# An antibody interface on riboflavin synthase

This site on riboflavin synthase posed a problem of mixed chemistry. Its strands carried arginines and tryptophans side by side, next to a small polar loop and helical segments with both nonpolar and acidic residues. An antibody Fv had to cover the greasy parts without leaving charged or polar groups stranded.

Target sequence: MFSGIVEGTGKARYSAGKLYVELPFEVKPGDSVAVNGACLTVVEFDGKTAVFDVGEETLKRTNLREARLVNLERALKLGDRLDGHIVTGHVDGTIRFITARRSGNTTWMAFEMPRERWGIAEKGSIALNGVSLTVARVEANRFWIQVIPYTLEVTNLGHLRPGDRVNYEIDVLARYVKRIMEAGV

Starting Fv: VH: QVHLQQSGAELLRPGTSVKMSCKASGYTFTDYNYGWTKQRPGHGLEWIGDIFPELDIVNYNEKFKGKATLTADKSSSTAYMQFSSLTSEDSAIYYCARFDMLVVDRRLEYYWGQGTSVTVSS VL: DIILTQDELSNPVTSGESVSISCRSSKSLYLKGLGNQLNWFLQRPGQSPQLLIYLASKRASGVSDRFSGSGSGTDFTLEISRVKAEDVGVYYCQQSAKSPYTFGGGTKLEIK

A model of the two together, with the target as the first chain:
């Protein structure tokens, strides 16, 4: 479990089923780390670079094969503050970044709508590359988030270019509501 | 190519209103902000406000709030500015511009229209 | 409102010289994550303004490398090397850190 409050970024490279990531914090083999929002288990750590095994399903659902700079968060401990929302680390897929701009004192970023359109609601939560974000506007083919300047500095969201693929995770609460609705409760 | 075509010069009487247009071409109109700037002869530049048509968000310089009204028509790719209760101090050139920072790209594109001259005769 | 102050150039500039134009802000223009929110524009006689520099130091597309910007926080400078006749006009700094997005008073460049 994660909060979607990124602790930092690190350089990453994928090779032959393994992801190599420079970490800004200490870890041990067996620890869980969200890498662009994907929950991965540390295989090795040399004090700077961690090695993760990446399974085929995770690789298909995520941008980890091409990722060069990734957002990083360690798993929540009992008693930690949940400053974002509950992020499971199970990435649902990728969507493309469309554009960003300032309007007044806020920055707005647009992303293409995911397949799970039912999971995108105004004032609802979504995780993008592991960052907990509030959906501000919803359109037929895209949605908008508001981002404060600090988030752009400390996450890889500030490095996105139009057309870049980002990992997304639908809010787990929305997923449970959909399951309940399908069961006829 | 990005292009902003502004409406023609206006000669107006005090106490009336004017609505200026700014037609965008060469890109997706709704992806950007449109800003309006006043320039009086012998004076500098003064930001009036901007509009983000996609989300219908308008920001005003407080000095012009109630005086200026910014609107946009997505179907014609046109931004508008209406000035009310005209006085001689409103005689100026009014520029529209795509006034945005492409934040994540850290690249600013800034395209100005040719300006609309407004003269308020006493 | 953030006030931007630009000094006047004391004399017309000789063609081929370098010139520095200053802009001072009443408040810091640095935004964490976004950098120094200062733009430089040139308005040539009878023309619309043209963006030269943004984020204090980045040249806009198509702008000559003779133009460079520097500074941070509250003190900024536009440098123009090997000044040409086409550089004549009024140079404005503008802040985009906090609404209203104010301009400096302008600095007129003339060539003797």
């Amino acid at each position: 479990m994660f909060s979607g409050i990124v602790e930092g970024t690190g350089k990453a490279r994928y090779s032959a089923g393994k992801l190599y990531v420079e970490l800004p914090f200490e870890v041990k083999p067996g620890d869980s780390v969200a890498v662009n929002g994907a929950c991965l288990t540390v295989v090795e750590f040399d004090g700077k670079t961690a090695v993760f095994d990446v399974g085929e399903e995770t690789l298909k659902r995520t941008n980890l094969r091409e990722a060069r700079l990734v957002n990083l968060e360690r798993a929540l401990k009992l008693g930690d503050r949940l400053d974002g929302h509950i992020v499971t680390g199970h990435v649902d897929g990728t969507i493309r970044f469309i554009t960003a701009r300032r309007s007044g004192n806020t920055t707005w970023m647009a992303f293409e709508m995911p397949r799970e359109r039912w999971g995108i609601a105004e004032k609802g939560s979504i995780a993008l590359n592991g960052v907990s974000l509030t959906v501000a506007r919803v359109e037929a083919n895209r949605f908008w988030i508001q981002v404060i300047p600090y988030t752009l500095e400390v996450t890889n969201l500030g490095h996105l270019r139009p057309g870049d693929r980002v990992n997304y995770e639908i809010d787990v609460l929305a997923r449970y509501v959909k399951r309940i609705m399908e069961a006829g409760v | 190519q990005v292009h902003l075509q502004q409406s023609g010069a206006e000669l107006l009487r005090p106490g009336t209103s004017v609505k200026m247009s700014c037609k965008a071409s060469g890109y997706t109109f709704t992806d950007y902000n449109y800003g309006w700037t006043k320039q009086r002869p012998g004076h500098g530049l003064e930001w009036i406000g901007d509009i983000f048509p996609e989300l219908d968000i308008v920001n005003y310089n407080e000095k012009f709030k109630g005086k200026a009204t910014l609107t946009a028509d997505k179907s014609s790719s046109t931004a508008y500015m209406q000035f009310s209760s005209l006085t001689s101090e409103d005689s100026a050139i009014y520029y529209c511009a795509r006034f945005d920072m492409l934040v994540v790209d850290r690249r600013l594109e800034y395209y100005w229209g040719q300006g609309t001259s407004v003269t308020v005769s006493s | 409102d953030i006030i931007l102050t630009q000094d006047e150039l004391s004399n017309p500039v000789t063609s081929g010289e370098s010139v520095s134009i200053s802009c001072r802000s009443s408040k810091s223009l640095y935004l964490k994550g976004l950098g120094n929110q200062l733009n430089w524009f040139l308005q040539r006689p009878g023309q619309s303004p043209q963006l030269l520099i943004y984020l204090a130091s980045k040249r806009a597309s198509g702008v000559s490398d003779r133009f460079s910007g520097s500074g941070s926080g509250t003190d900024f400078t536009l440098e123009i090397s090997r000044v040409k006749a086409e550089d004549v006009g009024v140079y404005y700094c503008q802040q985009s850190a906090k609404s209203p997005y104010t301009f400096g008073g302008g600095t007129k460049l003339e060539i003797k």

All structures here were predictions, and the effect of each edit came from comparing modelled interfaces, not from experiment. Residues were numbered sequentially along each chain, without an antibody numbering scheme.

## CDR-H2 and the light-chain loops

The first design combined heavy-chain Ile57Val with light-chain Ser99Thr and ranked far higher than the start. In CDR-H2, valine rested on target Trp108 as isoleucine had. In CDR-L3, serine had only grazed target Asn105, whereas threonine packed against Gly104 and Asn105 and hydrogen-bonded to the latter, including through backbone. That tighter fit was a plausible cause, although neither edit was tested alone. Both were carried forward.

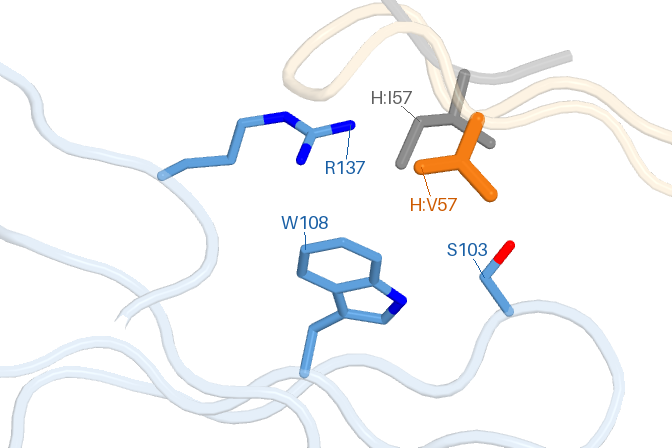
Heavy-chain Ile57Val near target Ser103, Trp108 and Arg137, with the old side chain gray, the new one orange and target residues blue. Each close-up shows one of several predicted models, with close polar atoms joined by dashes; the text goes by what most predictions agree on, which may be fewer bonds.

Light-chain Ser96Thr ranked about level with the best design so far and was not kept. Both versions of this CDR-L3 residue made a backbone hydrogen bond with target Arg102, which an extra methyl group apparently left undisturbed.

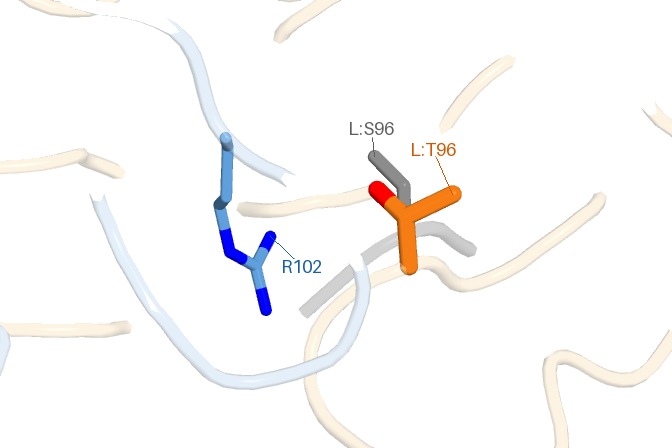
Light-chain Ser96Thr beside target Arg102.

Light-chain Leu31Asn, in CDR-L1, also left the ranking essentially unchanged and was set aside. Leucine had scarcely reached target Arg102, while asparagine hydrogen-bonded to the backbone of Pro149. Light-chain Leu34 gained packing on target Leu152, but heavy-chain Val103 lost its packing on Arg102, so the changes may have cancelled.

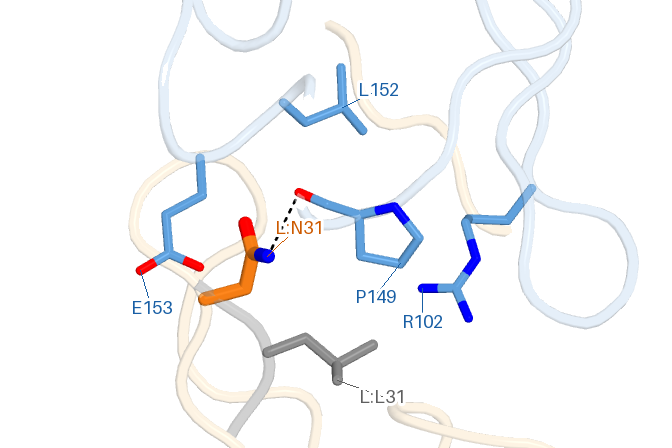
Light-chain Leu31Asn with target Arg102, Pro149, Leu152 and Glu153.

## The heavy-chain loops along the strands

Heavy-chain Glu54Trp was predicted to diminish binding and was dropped. This CDR-H2 glutamate had formed a salt bridge with target Arg142 while lying close to the like charge of Glu139. Tryptophan removed that repulsion, hydrogen-bonded to Glu139 and packed on it and Trp144, but gave up the salt bridge. The lost charge pair or the added bulk may have outweighed the new contacts.

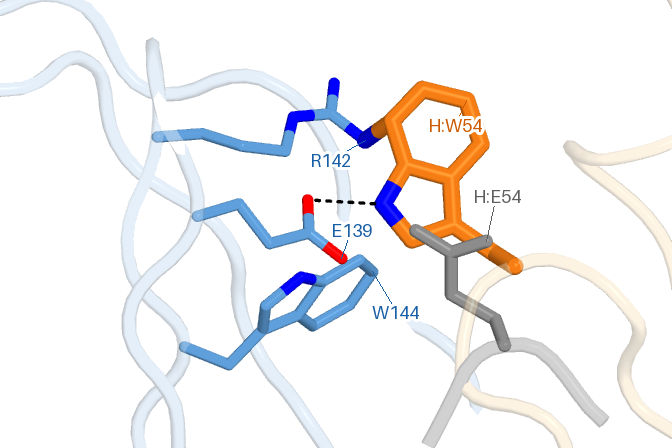
Heavy-chain Glu54Trp among target Glu139, Arg142 and Trp144.

Pairing heavy-chain Asp31Leu with heavy-chain Leu102Val made no appreciable difference to the ranking, and neither was retained. In CDR-H1, position 31 lost its backbone hydrogen bond with target Arg101. In CDR-H3, position 102 went from packing on Arg101 to brushing it and Ala100. Heavy-chain Glu54 gained packing on target Trp144, perhaps offsetting those losses.

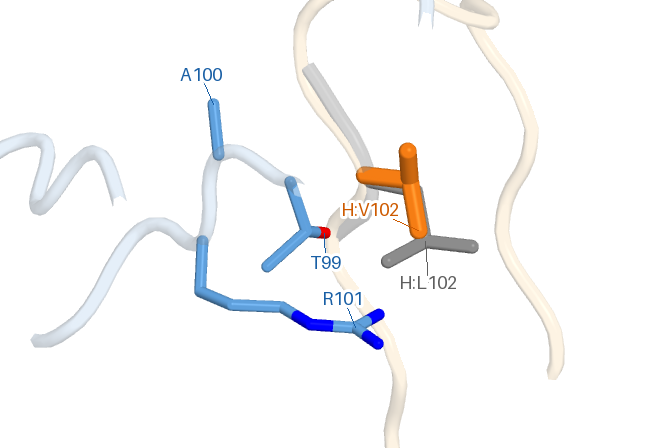
Heavy-chain Leu102Val near target Thr99, Ala100 and Arg101.

With heavy-chain Asn59Asp, the design ranked far lower and was discarded. The CDR-H2 asparagine had hydrogen-bonded to target Ser103 and packed on Gly104. Aspartate kept the former bond and added one to the Gly104 backbone. However, light-chain Thr99 lost its backbone bond with target Asn105, and heavy-chain Val103 and Val104 lost packing on target Arg102 and Phe97, respectively. A charge against this neutral loop may have been costly to shield from water and shifted the wider fit.

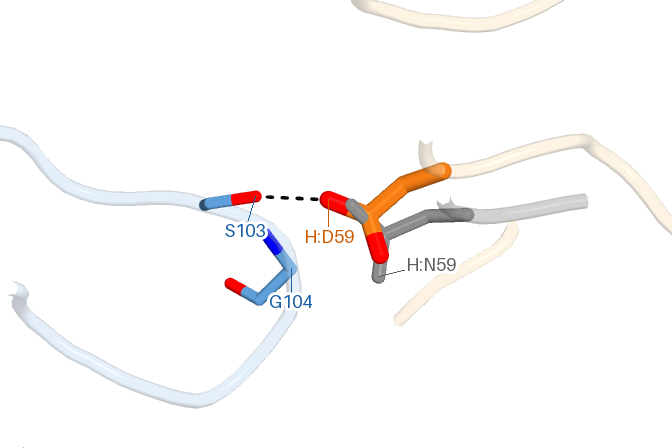
Heavy-chain Asn59Asp beside target Ser103 and Gly104.

## The CDR3 loops and their surroundings

Light-chain Lys98Arg together with light-chain Thr99Tyr was predicted to diminish binding sharply, and the pair was dropped. Lysine had made only glancing contact with target Asn105, while threonine had supplied packing and hydrogen bonds at that loop. The variant could not be placed reliably, so its contacts were unknown. Tyrosine may have been too large for the space, but the arginine could also have contributed.

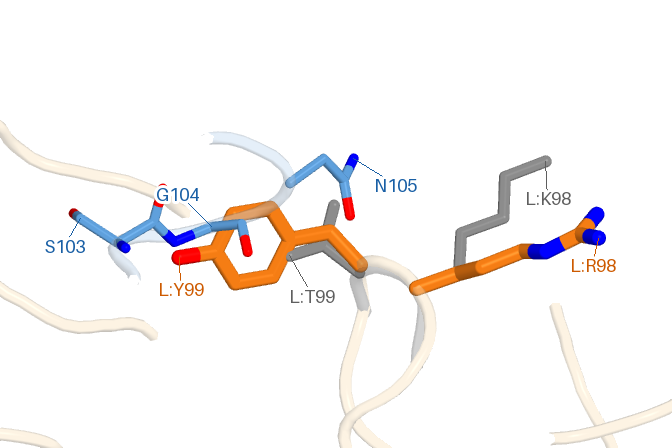
Light-chain Thr99Tyr and Lys98Arg, laid onto the earlier design's pose, near target Ser103, Gly104 and Asn105.

A design with heavy-chain Glu109Asp and light-chain Ser96Thr ranked alongside the best design so far without replacing it. Neither acid at this CDR-H3 position touched the target consistently, and threonine again preserved the backbone bond with target Arg102.

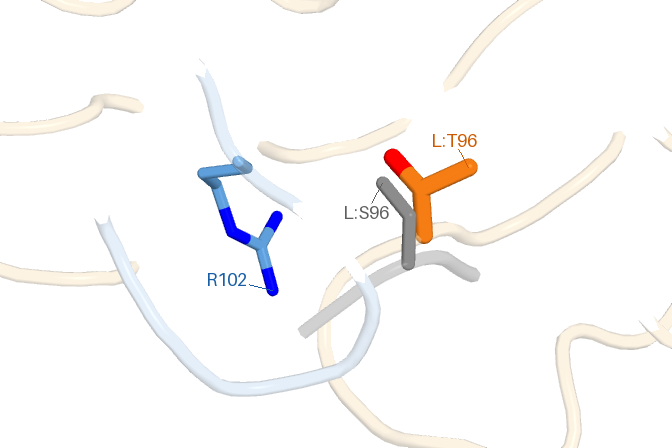
Light-chain Ser96Thr, from the paired design, beside target Arg102.

Heavy-chain Leu102Ser had little effect on predicted binding and was not adopted. Like the earlier valine, serine only skimmed target Ala100 and Arg101, and heavy-chain Val104 lost contact with target Leu160. The leucine's packing on Arg101 therefore seemed dispensable.

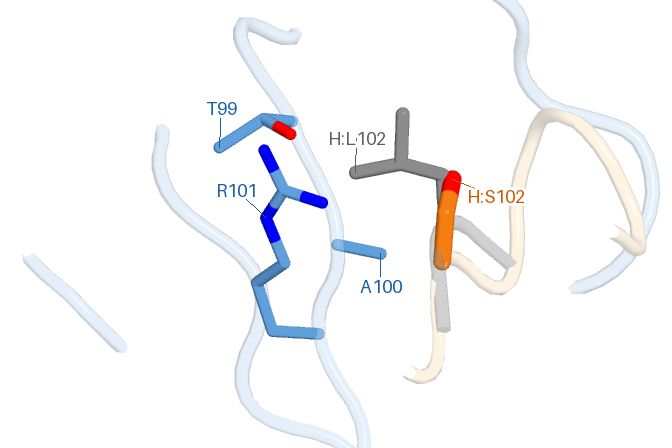
Heavy-chain Leu102Ser near target Thr99, Ala100 and Arg101.

Light-chain Tyr101Asp ranked far lower and went no further. The CDR-L3 tyrosine had hydrogen-bonded to the backbone of target Gly104, and the variant yielded no dependable pose. Aspartate probably lacked the reach to replace that bond, and it also exchanged an aromatic ring for a charge.

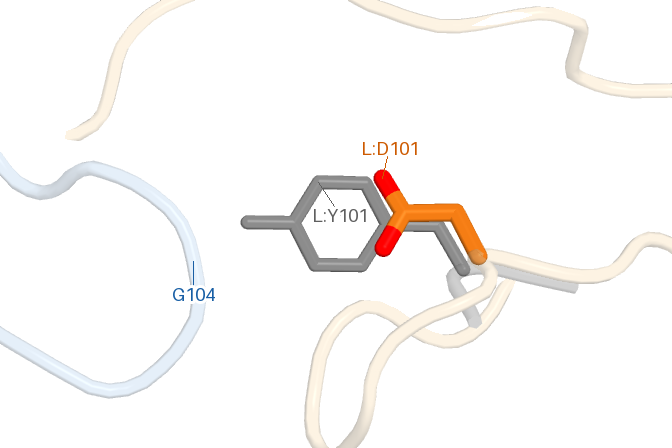
Light-chain Tyr101Asp with target Gly104.

The ranking held steady with light-chain Ala97Asn, which was left out. Alanine and asparagine alike lay at the fringe of target Arg102 and Asn105, and the added amide found no hydrogen-bonding partner on the target.

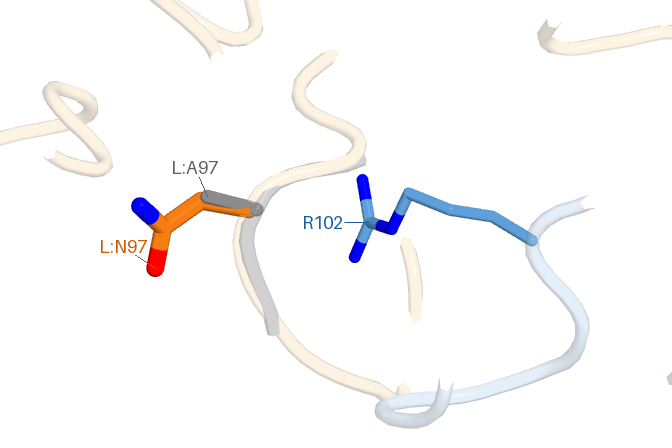
Light-chain Ala97Asn near target Arg102.

Heavy-chain Val103Thr plus light-chain Leu34Arg ranked lower, so neither was kept. Valine had packed on target Ala100, Arg102 and Thr107, but the similarly sized, more polar threonine only grazed Ala100 and Leu160. Neighbouring heavy-chain Val104 also lost packing on target Phe97 and Leu160. In CDR-L1, arginine packed on target Leu152, which leucine had merely brushed, but brought its positive charge close to Arg102. Looser packing, repulsion or both could have explained the decline.

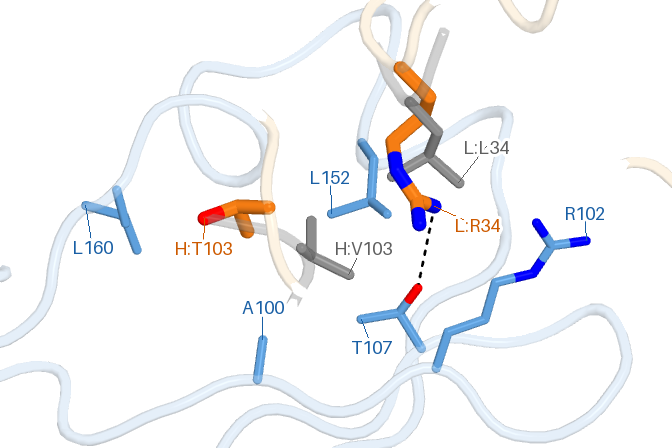
Heavy-chain Val103Thr and light-chain Leu34Arg with target Ala100, Arg102, Thr107, Leu152 and Leu160.

Light-chain Ala97Gly ranked much the same as the best design so far and was not taken up. Glycine made a backbone hydrogen bond with target Arg102 where alanine had hardly touched it. Along with the asparagine result, this suggested a position tolerant of different side chains.

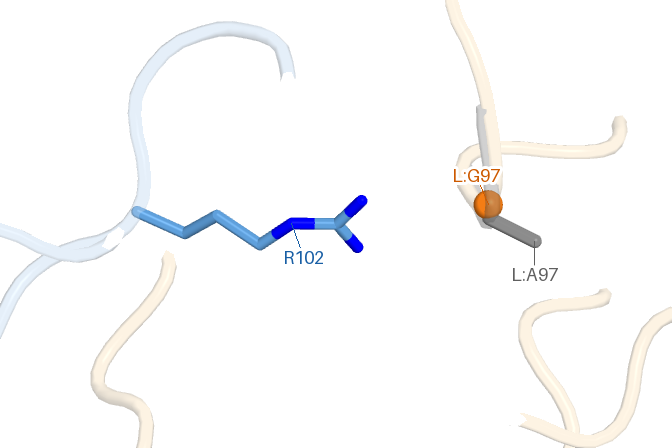
Light-chain Ala97Gly beside target Arg102.

## The tryptophan patch and the helical edge

Heavy-chain Phe52Trp was predicted to boost binding greatly and was carried forward. In CDR-H2, phenylalanine had packed on target Arg101 and Trp144. The larger indole kept those contacts and reached Ser103 and Trp108 as well. Its broad, flat ring seemed well suited to covering a patch of aromatic and arginine side chains.

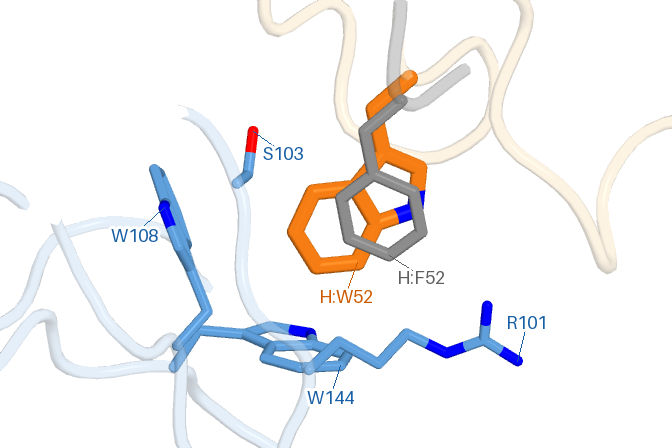
Heavy-chain Phe52Trp among target Arg101, Ser103, Trp108 and Trp144.

Adding light-chain Gly33Met produced a design that ranked higher still and became the best design so far. Glycine had made no consistent target contact from CDR-L1, whereas methionine packed on Leu152, Gly158 and His159. Its flexible, nonpolar side chain probably covered helical surface that had gone unused. The gain came despite loss of the salt bridge between heavy-chain Glu54 and target Arg142.

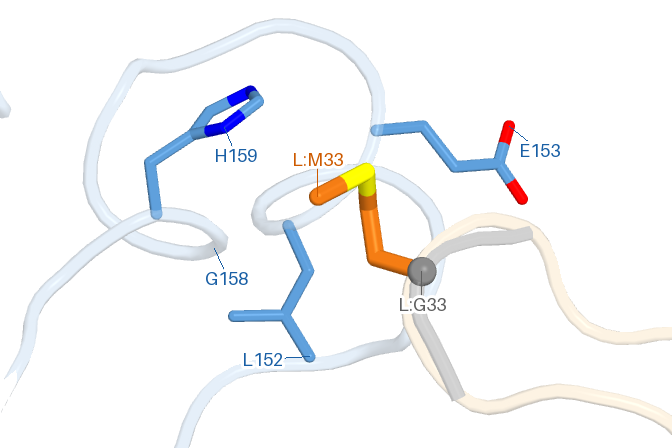
Light-chain Gly33Met with target Leu152, Glu153, Gly158 and His159.

Heavy-chain Trp52Phe, a reversion, ranked far lower, so tryptophan stayed. Phenylalanine packed only on target Arg101, giving up Ser103, Trp108 and Trp144, and heavy-chain Asn33 lost its hydrogen bond to Arg101. Contacts regained elsewhere, including the heavy-chain Glu54 salt bridge, did not compensate. The larger ring was thus favored with or without the light-chain methionine.

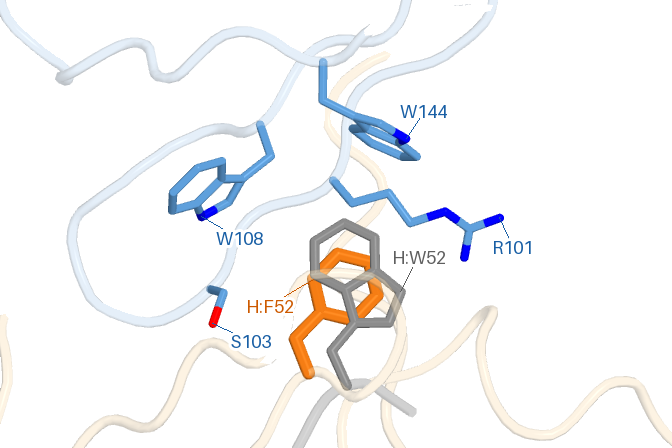
Heavy-chain Trp52Phe among target Arg101, Ser103, Trp108 and Trp144.

Light-chain Lys32Arg left predicted binding about where it was and was not retained. Both side chains packed on target Glu153, and arginine added a salt bridge to it. The contacts did not explain why this brought no gain.

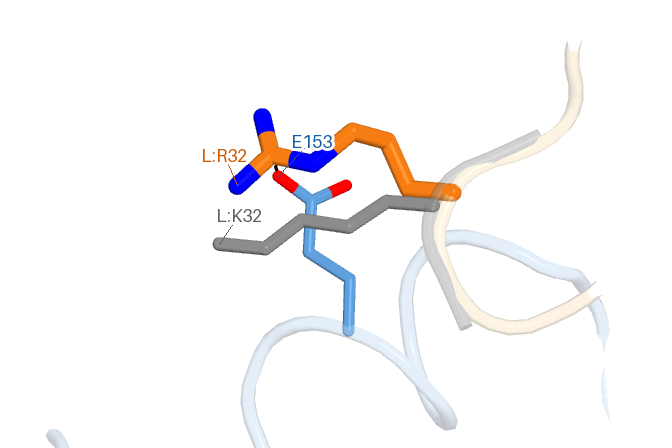
Light-chain Lys32Arg beside target Glu153.

## The assembled interface

The best design overall carried heavy-chain Phe52Trp and Ile57Val with light-chain Gly33Met and Ser99Thr. It ranked far higher than the start, and its interface was predicted with confidence.

Final Fv: VH: QVHLQQSGAELLRPGTSVKMSCKASGYTFTDYNYGWTKQRPGHGLEWIGDIWPELDVVNYNEKFKGKATLTADKSSSTAYMQFSSLTSEDSAIYYCARFDMLVVDRRLEYYWGQGTSVTVSS VL: DIILTQDELSNPVTSGESVSISCRSSKSLYLKMLGNQLNWFLQRPGQSPQLLIYLASKRASGVSDRFSGSGSGTDFTLEISRVKAEDVGVYYCQQSAKTPYTFGGGTKLEIK

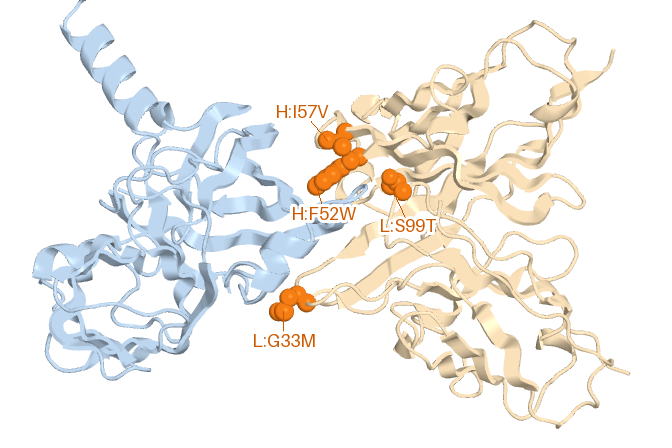
The final complex, with the target pale blue, the binder pale orange and side chains that differ from the start shown as orange spheres.

The predictions favored broad packing on the strands and the helical edge. The clearest preferences were for tryptophan at heavy-chain 52, spanning target Arg101, Ser103, Trp108 and Trp144, and methionine at light-chain 33, against target Leu152, Gly158 and His159. Nonpolar heavy-chain Leu55, Val57, Val103 and Val104 supplied further packing, and heavy-chain Asp100 paired with target Arg101, although their individual contributions were not isolated.

Around target Ser103 to Asn105, the predictions favored neutral hydrogen-bonding residues: heavy-chain Asn59, light-chain Tyr101 and, on evidence from paired edits, the compact light-chain Thr99. Heavy-chain 102 and light-chain 31, 32, 96 and 97 tolerated the substitutions tried, and added polar contacts alone did not guarantee a gain. The models argued against aspartate at heavy-chain 59 or light-chain 101, tryptophan at heavy-chain 54 and a smaller ring at heavy-chain 52. Less certainly, they disfavored bulk at light-chain 99, polarity at heavy-chain 103 and positive charge near target Arg102.